# Mutating a nanobody against dihydroxyacetone kinase

The target was dihydroxyacetone kinase from Pararhizobium antarcticum, possibly a single domain of it.

Target sequence: MPVLVRIGPVIAACCADIARHADRLNRLDGAIGDGDHGTNMQRGCEALLAESQRLEALPLAQSLAEAGRILVMTIGGAAGPLYGTLLMELGRAMSETSGTDDFPTAFAHAVNAVARRGKSGTGDKTLLDVLFPLSDLLAADNKFETTPAKVAALAEMTVAMRARRGRASFLGERSIGHMDPGAASCALLVAAVCREINGGRRA

Starting nanobody, numbered sequentially along the chain: EVQLVESGGGLVQPGGSLRLSCAASGGTSSTSSSGWFRQAPGKEREFVAAIILSIGVTAYADSVKGRFTISADNSKNTAYLQMNSLKPEDTAVYYCAKVRPSGRVDWGQGTLVTVSS

Backbone model:
């Protein structure tokens, strides 16, 4: 997060969007999985909200790492470790740069860590199908204010993919035709973060 | 009914290049993104590349990044895959996919690419 943004309001915005769309995320997950992705994400959101004041009192890099640990413990399913790894590694990468590195570089490091944890890459029908192109967009100097629309479109690409990871992989070709719920939740979270960075854009 | 027609496949030596095309016909259908997938003999179909037409964002499988380039010509409703530095492991049937704003996916019939010395 390259601008001065308080993590508390960001957590609140992300969790509001997850709660608003939890039923949709469950329906997407029901098509290729257990039908609980929205519920799992809400559980992580509730845990982050309960810790929001404590997290806000920490330096940003440290608060991201701690938020990641909370998500590992609370989201459940395959998404917990992946979202947790993203935030922990982003926090680590930001602290290691000592204030001279840019955010796109730290984000790319975190996304690669998620890929290693999930043993997955672009095309495997996961949240990485949003994160990798997002990392490329940020590196190419694209603006945060246009990122929400771009990210929403990236989640749609997962419709054509065959799932190669997780429970959906057991469906084989039957997973094709359904949007990946992890990509969908990732798009929602990125959009919420971008809105808060841009000053809480008018609704 | 939208029909996708792939072209440009063939036999090429290692290190060579091919350009695949995917044209849509048979009606008026908007496309939100176009993609290429491939299936080698005895293997599962795998993702190769995609482009989101509204914003020009591209994505590539690790095995082809730096060698393949996806592009589109919206005036012709056509997507392209430029394949450079081809290797024997690129041998496969290549399928075009187009995703509609509704989320429905249209598939082509496939075009064979053989990379052999």
């Amino acid at each position: 997060m390259p601008v001065l943004v308080r993590i508390g309001p960001v957590i609140a915005a992300c969790c509001a969007d997850i709660a608003r769309h939890a039923d949709r995320l469950n329906r997407l997950d029901g098509a290729i999985g257990d039908g609980d992705h929205g519920t799992n994400m809400q559980r992580g959101c509730e845990a982050l909200l309960a810790e929001s004041q404590r997290l806000e009192a920490l330096p940003l890099a440290q608060s991201l790492a701690e938020a990641g640990r909370i998500l590992v413990m609370t989201i459940g399913g395959a998404a917990g470790p992946l979202y947790g790894t993203l935030l922990m590694e982003l926090g680590r990468a930001m602290s290691e740069t000592s204030g001279t590195d840019d955010f796109p570089t730290a984000f790319a490091h975190a996304v690669n860590a998620v890929a290693r944890r999930g043993k997955s890459g672009t095309g495997d029908k996961t949240l990485l199908d949003v994160l990798f192109p997002l990392s490329d967009l940020l590196a190419a100097d694209n603006k945060f204010e246009t990122t929400p629309a771009k990210v929403a479109a990236l989640a749609e690409m997962t419709v054509a993919m065959r799932a190669r990871r997780g429970r959906a992989s057991f469906l084989g070709e039957r997973s094709i035709g359904h949007m990946d719920p992890g990509a969908a939740s990732c798009a929602l979270l990125v959009a919420a973060v971008c809105r808060e960075i841009n000053g809480g854009r008018r609704a | 009914e939208v029909q996708l027609v792939e072209s440009g496949g063939g036999l090429v030596q290692p290190g060579g290049s091919l350009r695949l095309s995917c044209a849509a016909s048979g009606g008026t259908s908007s496309t939100s993104s176009s993609g290429w997938f491939r299936q080698a003999p005895g293997k599962e179909r795998e993702f190769v590349a995609a482009i989101i037409l509204s914003i020009g964002v591209t994505a590539y499988a690790d095995s082809v990044k730096g060698r393949f380039t996806i592009s589109a010509d919206n005036s012709k409703n056509t997507a392209y895959l430029q394949m450079n530095s081809l290797k024997p492991e690129d041998t496969a049937v290549y399928y075009c996919a187009k995703v509609r704003p509704s989320g429905r996916v249209d598939w082509g019939q496939g075009t064979l690419v053989t990379v052999s010395s």

Every structure and binding outcome you will meet here was computed, and none was measured.

## I52E + V105L

Let's begin with I52E + V105L, which ranked worse than the start. It put a negative charge in CDR2 and a larger side chain in CDR3. Neither design docked convincingly, so contacts offered no explanation, and the start remained the current lead.

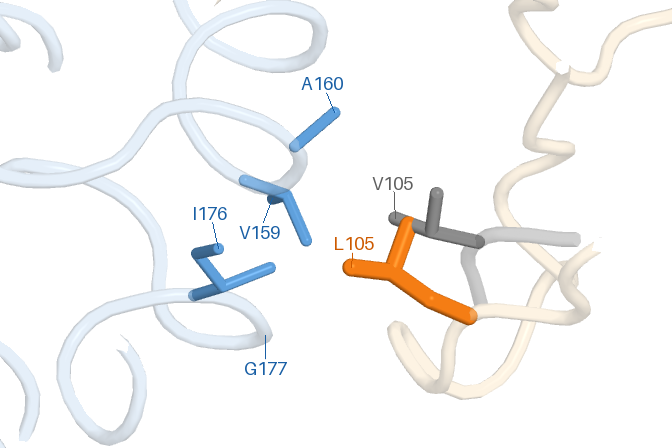
V105L beside the target's Val159, Ala160, Ile176 and Gly177, with the old side chain gray, the new one orange and target residues blue. These views use one predicted model apiece and draw its polar contacts as dashes; the text counts only contacts that most of the models share.

## V99T

V99T, in CDR3, was predicted to be advantageous. The model now settled on a binding mode, with Thr99 against the target's Val159. Threonine keeps valine's branched shape but swaps a methyl for a hydroxyl, which may suit a partly exposed site. This mutant became the current lead.

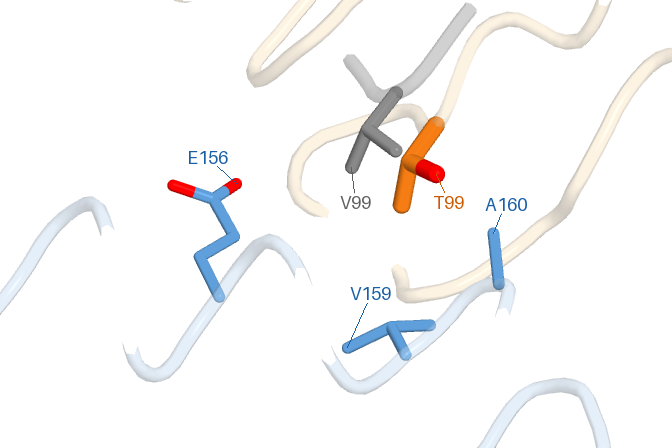
V99T near the target's Glu156, Val159 and Ala160.

## V57H

With V57H, we got a mutant expected to be a much weaker binder. Val57 in CDR2 had nestled against the target's Lys150, Leu154 and Met157, and with histidine the docking became uncertain. A polar ring probably fitted this largely greasy surface poorly.

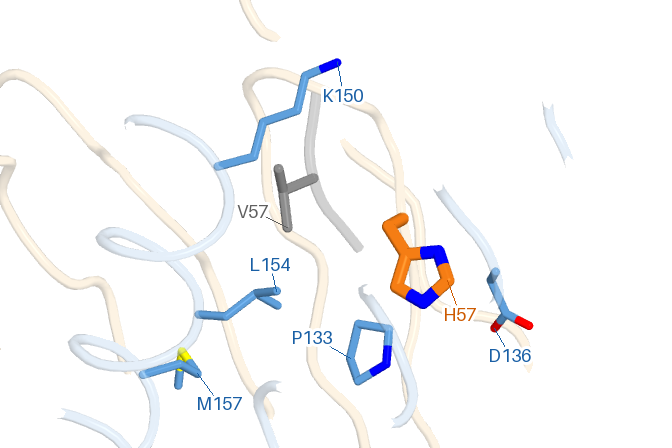
V57H with the target's Pro133, Asp136, Lys150, Leu154 and Met157.

## T58Q + P101R

T58Q + P101R ranked worse. Thr58 in CDR2 had grazed the target's Pro133, whereas neither Gln58 nor CDR3's Arg101 found a lasting partner. The binder's Ala59 gained the target's Met157, but its Ile55 lost Ala153. We could not separate the two mutations' effects.

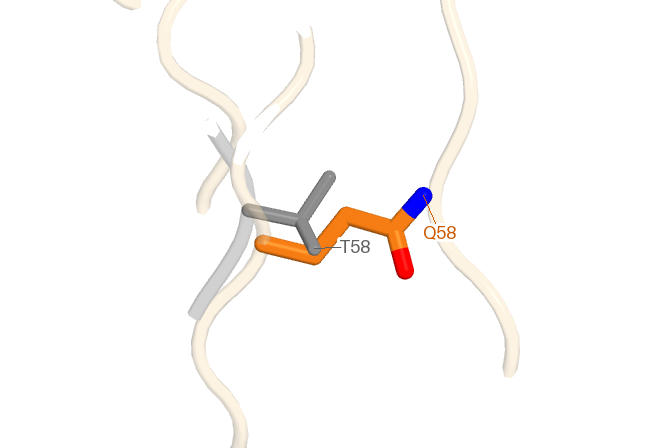
T58Q, with no target residue close enough to draw.

## G103T

G103T was predicted to be severely damaging. Gly103 in CDR3 had brushed the target's Val159 and Gly177, and the mutant had no reliable placement. Perhaps threonine's branching, so close to the backbone, was awkward here.

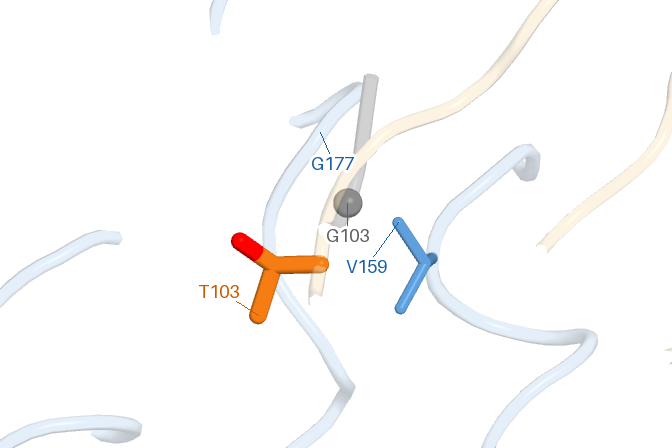
G103T beside the target's Val159 and Gly177.

## S32A

Next came S32A in CDR1, expected to be a weaker binder. Removing the hydroxyl removed a hydrogen bond to the target's Glu156, the likely cost. A new contact between the binder's Ala59 and the target's Met157 evidently did not compensate.

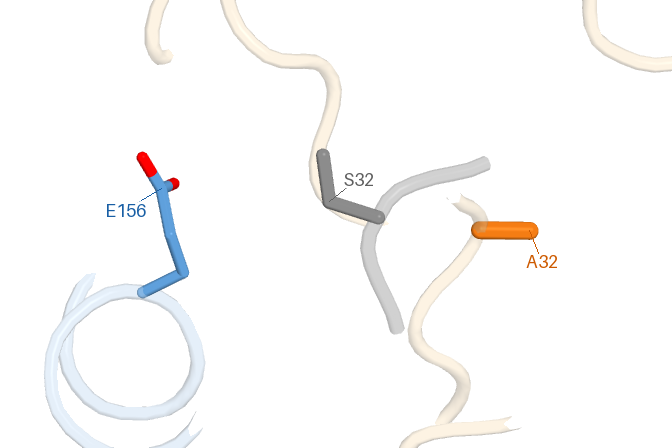
S32A and the target's Glu156.

## I55T

I55T ranked below the current lead. Ile55 in CDR2 had rested on the target's Lys150 and Ala153, and threonine left the binding mode unresolved. Remember that lysine's stem is hydrocarbon: a shorter, more polar side chain probably covered it less well.

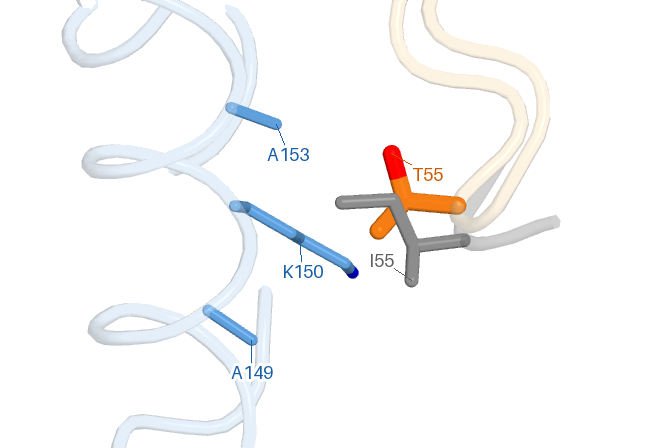
I55T near the target's Ala149, Lys150 and Ala153.

## S32F + I51L

The pair S32F + I51L ranked far worse. Ser32 had hydrogen-bonded to the target's Glu156, and Ile51 in CDR2 had skimmed its Met157. The mutant could not be placed with confidence. Phenylalanine cannot supply that bond, although either mutation may have contributed.

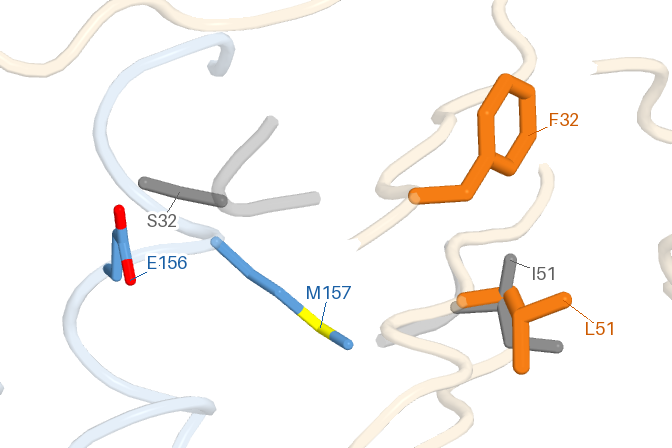
S32F + I51L, laid onto the earlier design's pose, with the target's Glu156 and Met157.

## S33D + G103D

S33D + G103D was predicted to be damaging. Ser33 in CDR1 had lightly met the target's Met157, as Gly103 had its Val159 and Gly177, and no dependable complex emerged afterward. Charges beside nonpolar groups are costly to strip of water, a plausible problem at either site.

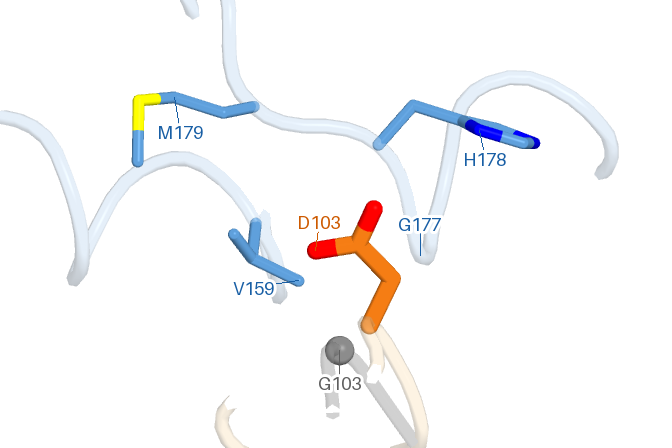
G103D among the target's Val159, Gly177, His178 and Met179.

## I55R + T99I

For I55R + T99I, the expectation was a far weaker binder. Ile55 had contacted the target's Lys150 and Ala153, and Thr99 its Val159. With a charge at one site and the hydroxyl gone from the other, the docking was unsettled, and blame could not be divided.

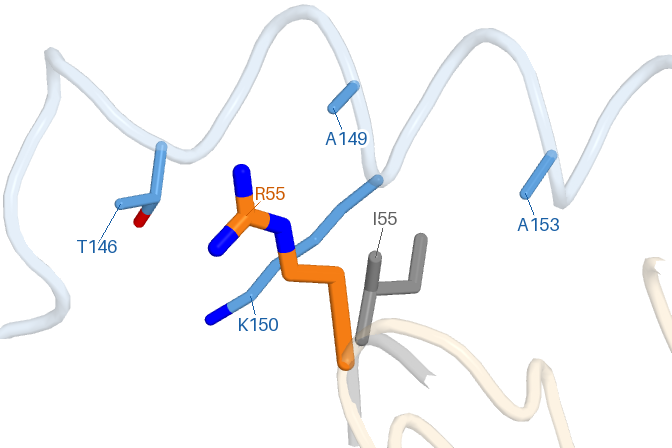
I55R near the target's Thr146, Ala149, Lys150 and Ala153.

## T99L

T99L ranked worse. Where threonine had met the target's Val159, leucine gave no trustworthy arrangement. Notice that valine, too, had fared worse than threonine, suggesting this position preferred a small side chain with a polar group.

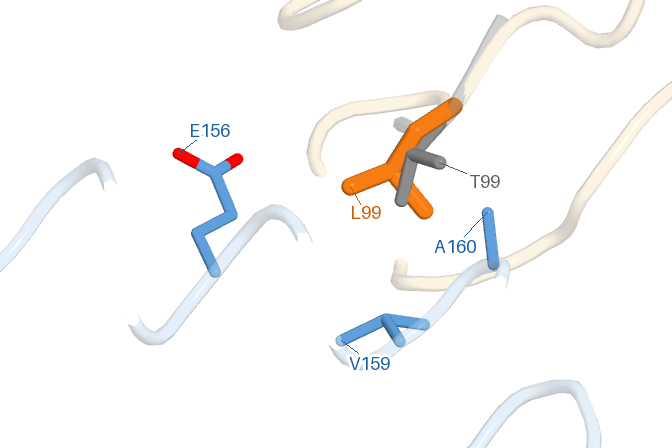
T99L with the target's Glu156, Val159 and Ala160.

## P101G

P101G was predicted to be highly damaging. Pro101 had made no persistent target contact, yet without it the binding mode became doubtful. Contacts did not explain this. Proline restricts the backbone and glycine frees it, so CDR3 may have lost a useful shape.

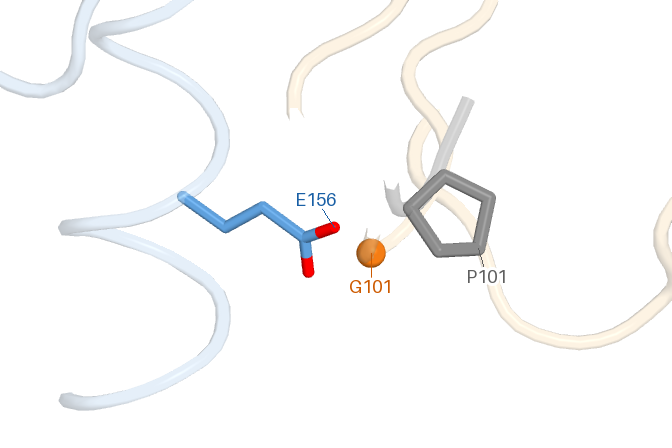
P101G and the target's Glu156.

## I52L

The I52L mutant was expected to be a weaker binder. Ile52 had lain against the target's Ala153 and Met157, but leucine kept only Ala153, which the binder's Ile55 now lost. These side chains are isomers, so the difference probably came down to shape.

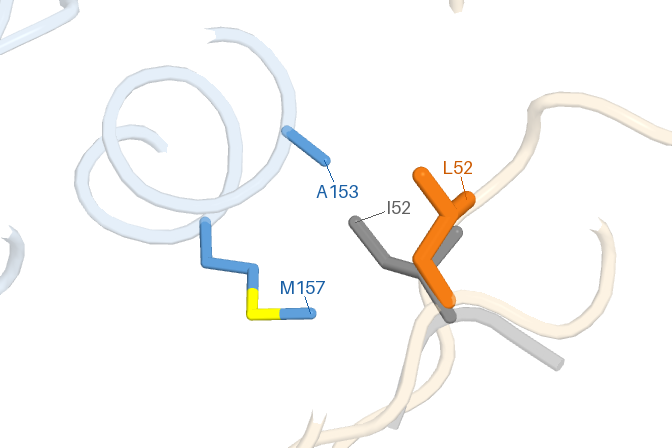
I52L beside the target's Ala153 and Met157.

## G103L

G103L ranked far better. Where glycine had scarcely reached the target, leucine pressed against its Glu156 and Val159. Leucine is nonpolar and branches farther out, which may explain why it differed from threonine and aspartate.

The interface shifted too. The binder's Ile52 gained the target's Leu154, its Val57 traded Lys150 for Leu137, its Ile55 lost Ala153, and its Thr99 lost Val159. We carried G103L forward alongside V99T.

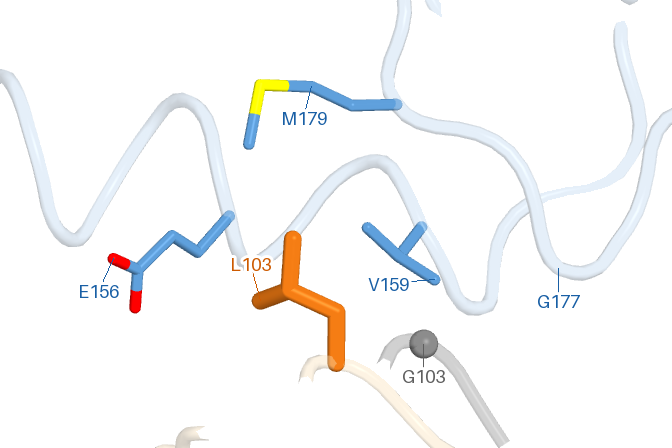
G103L with the target's Glu156, Val159, Gly177 and Met179.

## I52R

I52R was predicted to be advantageous. Isoleucine had covered the target's Ala153, Leu154 and Met157. Arginine kept Ala153 and formed a salt bridge with Glu156, as its long stem and charged tip allow.

That bridge apparently outweighed the losses, including hydrogen bonds from the binder's Ser32 to the target's Glu156 and, through backbone, from its Arg45 to the target's Arg162. The binder's Val57 also switched from the target's Leu137 back to Lys150. I52R joined the current lead.

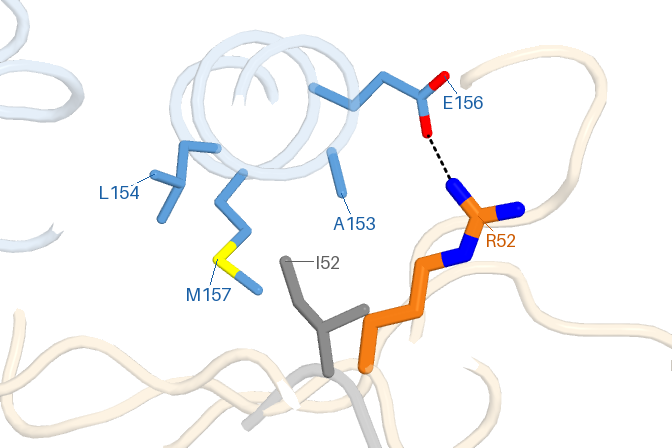
I52R near the target's Ala153, Leu154, Glu156 and Met157.

## I55R

On its own, I55R ranked far worse. Ile55 had leaned on the target's Lys150, and arginine left no credible docking. A positive charge beside that lysine was probably unwelcome, consistent with the earlier double mutant.

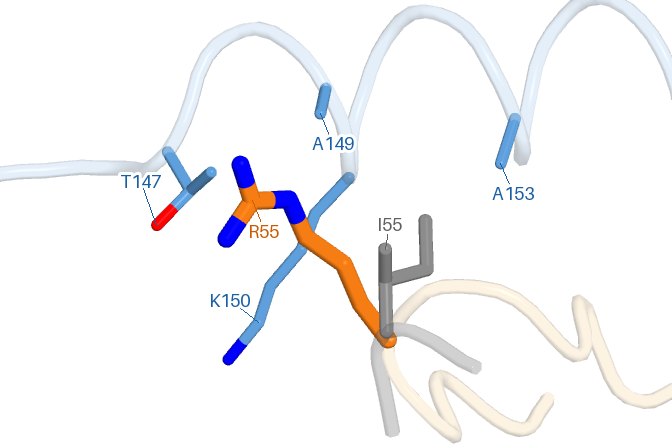
I55R, laid onto the earlier design's pose, with the target's Thr147, Ala149, Lys150 and Ala153.

## G56D + T58W

G56D + T58W, both in CDR2, was expected to be a stronger binder. Gly56 had just reached the target's Lys150, and Asp56 stayed marginal, brushing Lys150 and Leu137. Thr58 had grazed the target's Pro133 and Leu154, whereas Trp58 sat against Leu137. A broad ring suits a leucine, but neither mutation was tested alone. Both entered the current lead.

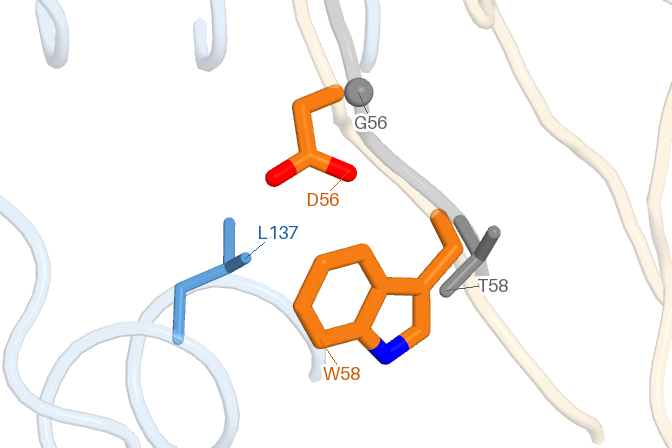
G56D + T58W with the target's Leu137.

## R52L + W58T

R52L + W58T was predicted to be strongly damaging. Leu52 contacted the target's Ala153 and Leu154 but gave up the Glu156 salt bridge, while Thr58 lost Leu137 and found no stable replacement.

The binder's Ser32 regained its bond to the target's Glu156, and its Val57 exchanged Lys150 for Leu137. However, its Ser33 lost the target's Met157, and its Ala59 lost Pro133. The result supported Arg52 and Trp58 together, without apportioning credit.

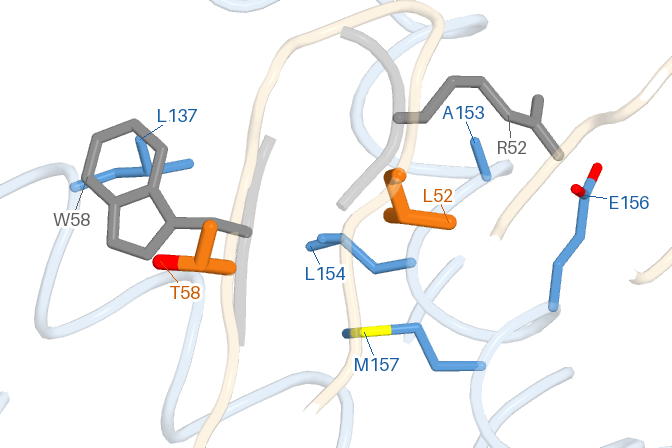
R52L + W58T among the target's Leu137, Ala153, Leu154, Glu156 and Met157.

## The overall best design

The best design carried I52R + G56D + T58W + V99T + G103L. It ranked far better than the start, with a confidently predicted interface.

Final sequence: EVQLVESGGGLVQPGGSLRLSCAASGGTSSTSSSGWFRQAPGKEREFVAAIRLSIDVWAYADSVKGRFTISADNSKNTAYLQMNSLKPEDTAVYYCAKTRPSLRVDWGQGTLVTVSS

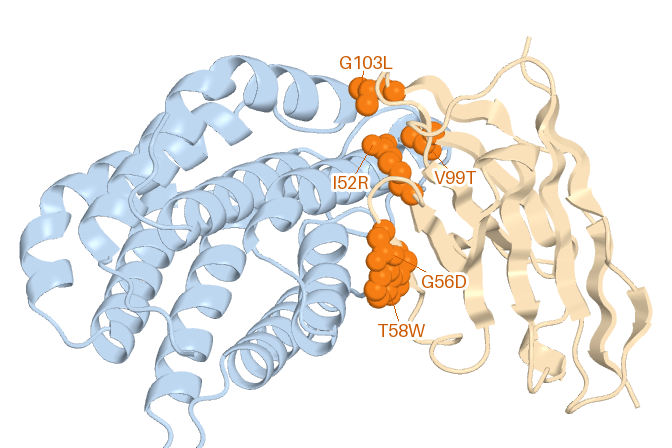
The whole final complex, with the target pale blue, the binder pale orange and side chains that differ from the start as orange spheres.

## What this target wants

So what should you take home? The predictions favored nonpolar coverage of a mostly helical surface. In CDR2, that meant Ile55 on the target's Ala149, Val57 on Lys150 and Leu154, Trp58 on Leu137, and Ala59 on Pro133. The binder's small Ser33 and Ala50 met the target's Met157.

In CDR3, they favored a compact Thr99 at the target's Val159, a hydrophobic Leu103 reaching Val159 and Met179, and proline at 101. The binder's Val105 covered the target's Val159 and Ala160. Its framework contributed too, though untested: Phe37 on the target's Ala160 and Met161, Phe47 on Thr122, Gly123 and Met161, and Trp107 on Ala160.

Charge was favored where it had a partner, notably the binder's Arg52 with the target's Glu156. Its unchanged Glu44 and Lys65 likewise paired with the target's Arg162 and Asp136.

The predictions argued against arginine or threonine at binder position 55, histidine at 57, leucine at 52 or 99, glycine at 101, threonine at 103, and removing Ser32's hydroxyl while it bonded to the target's Glu156.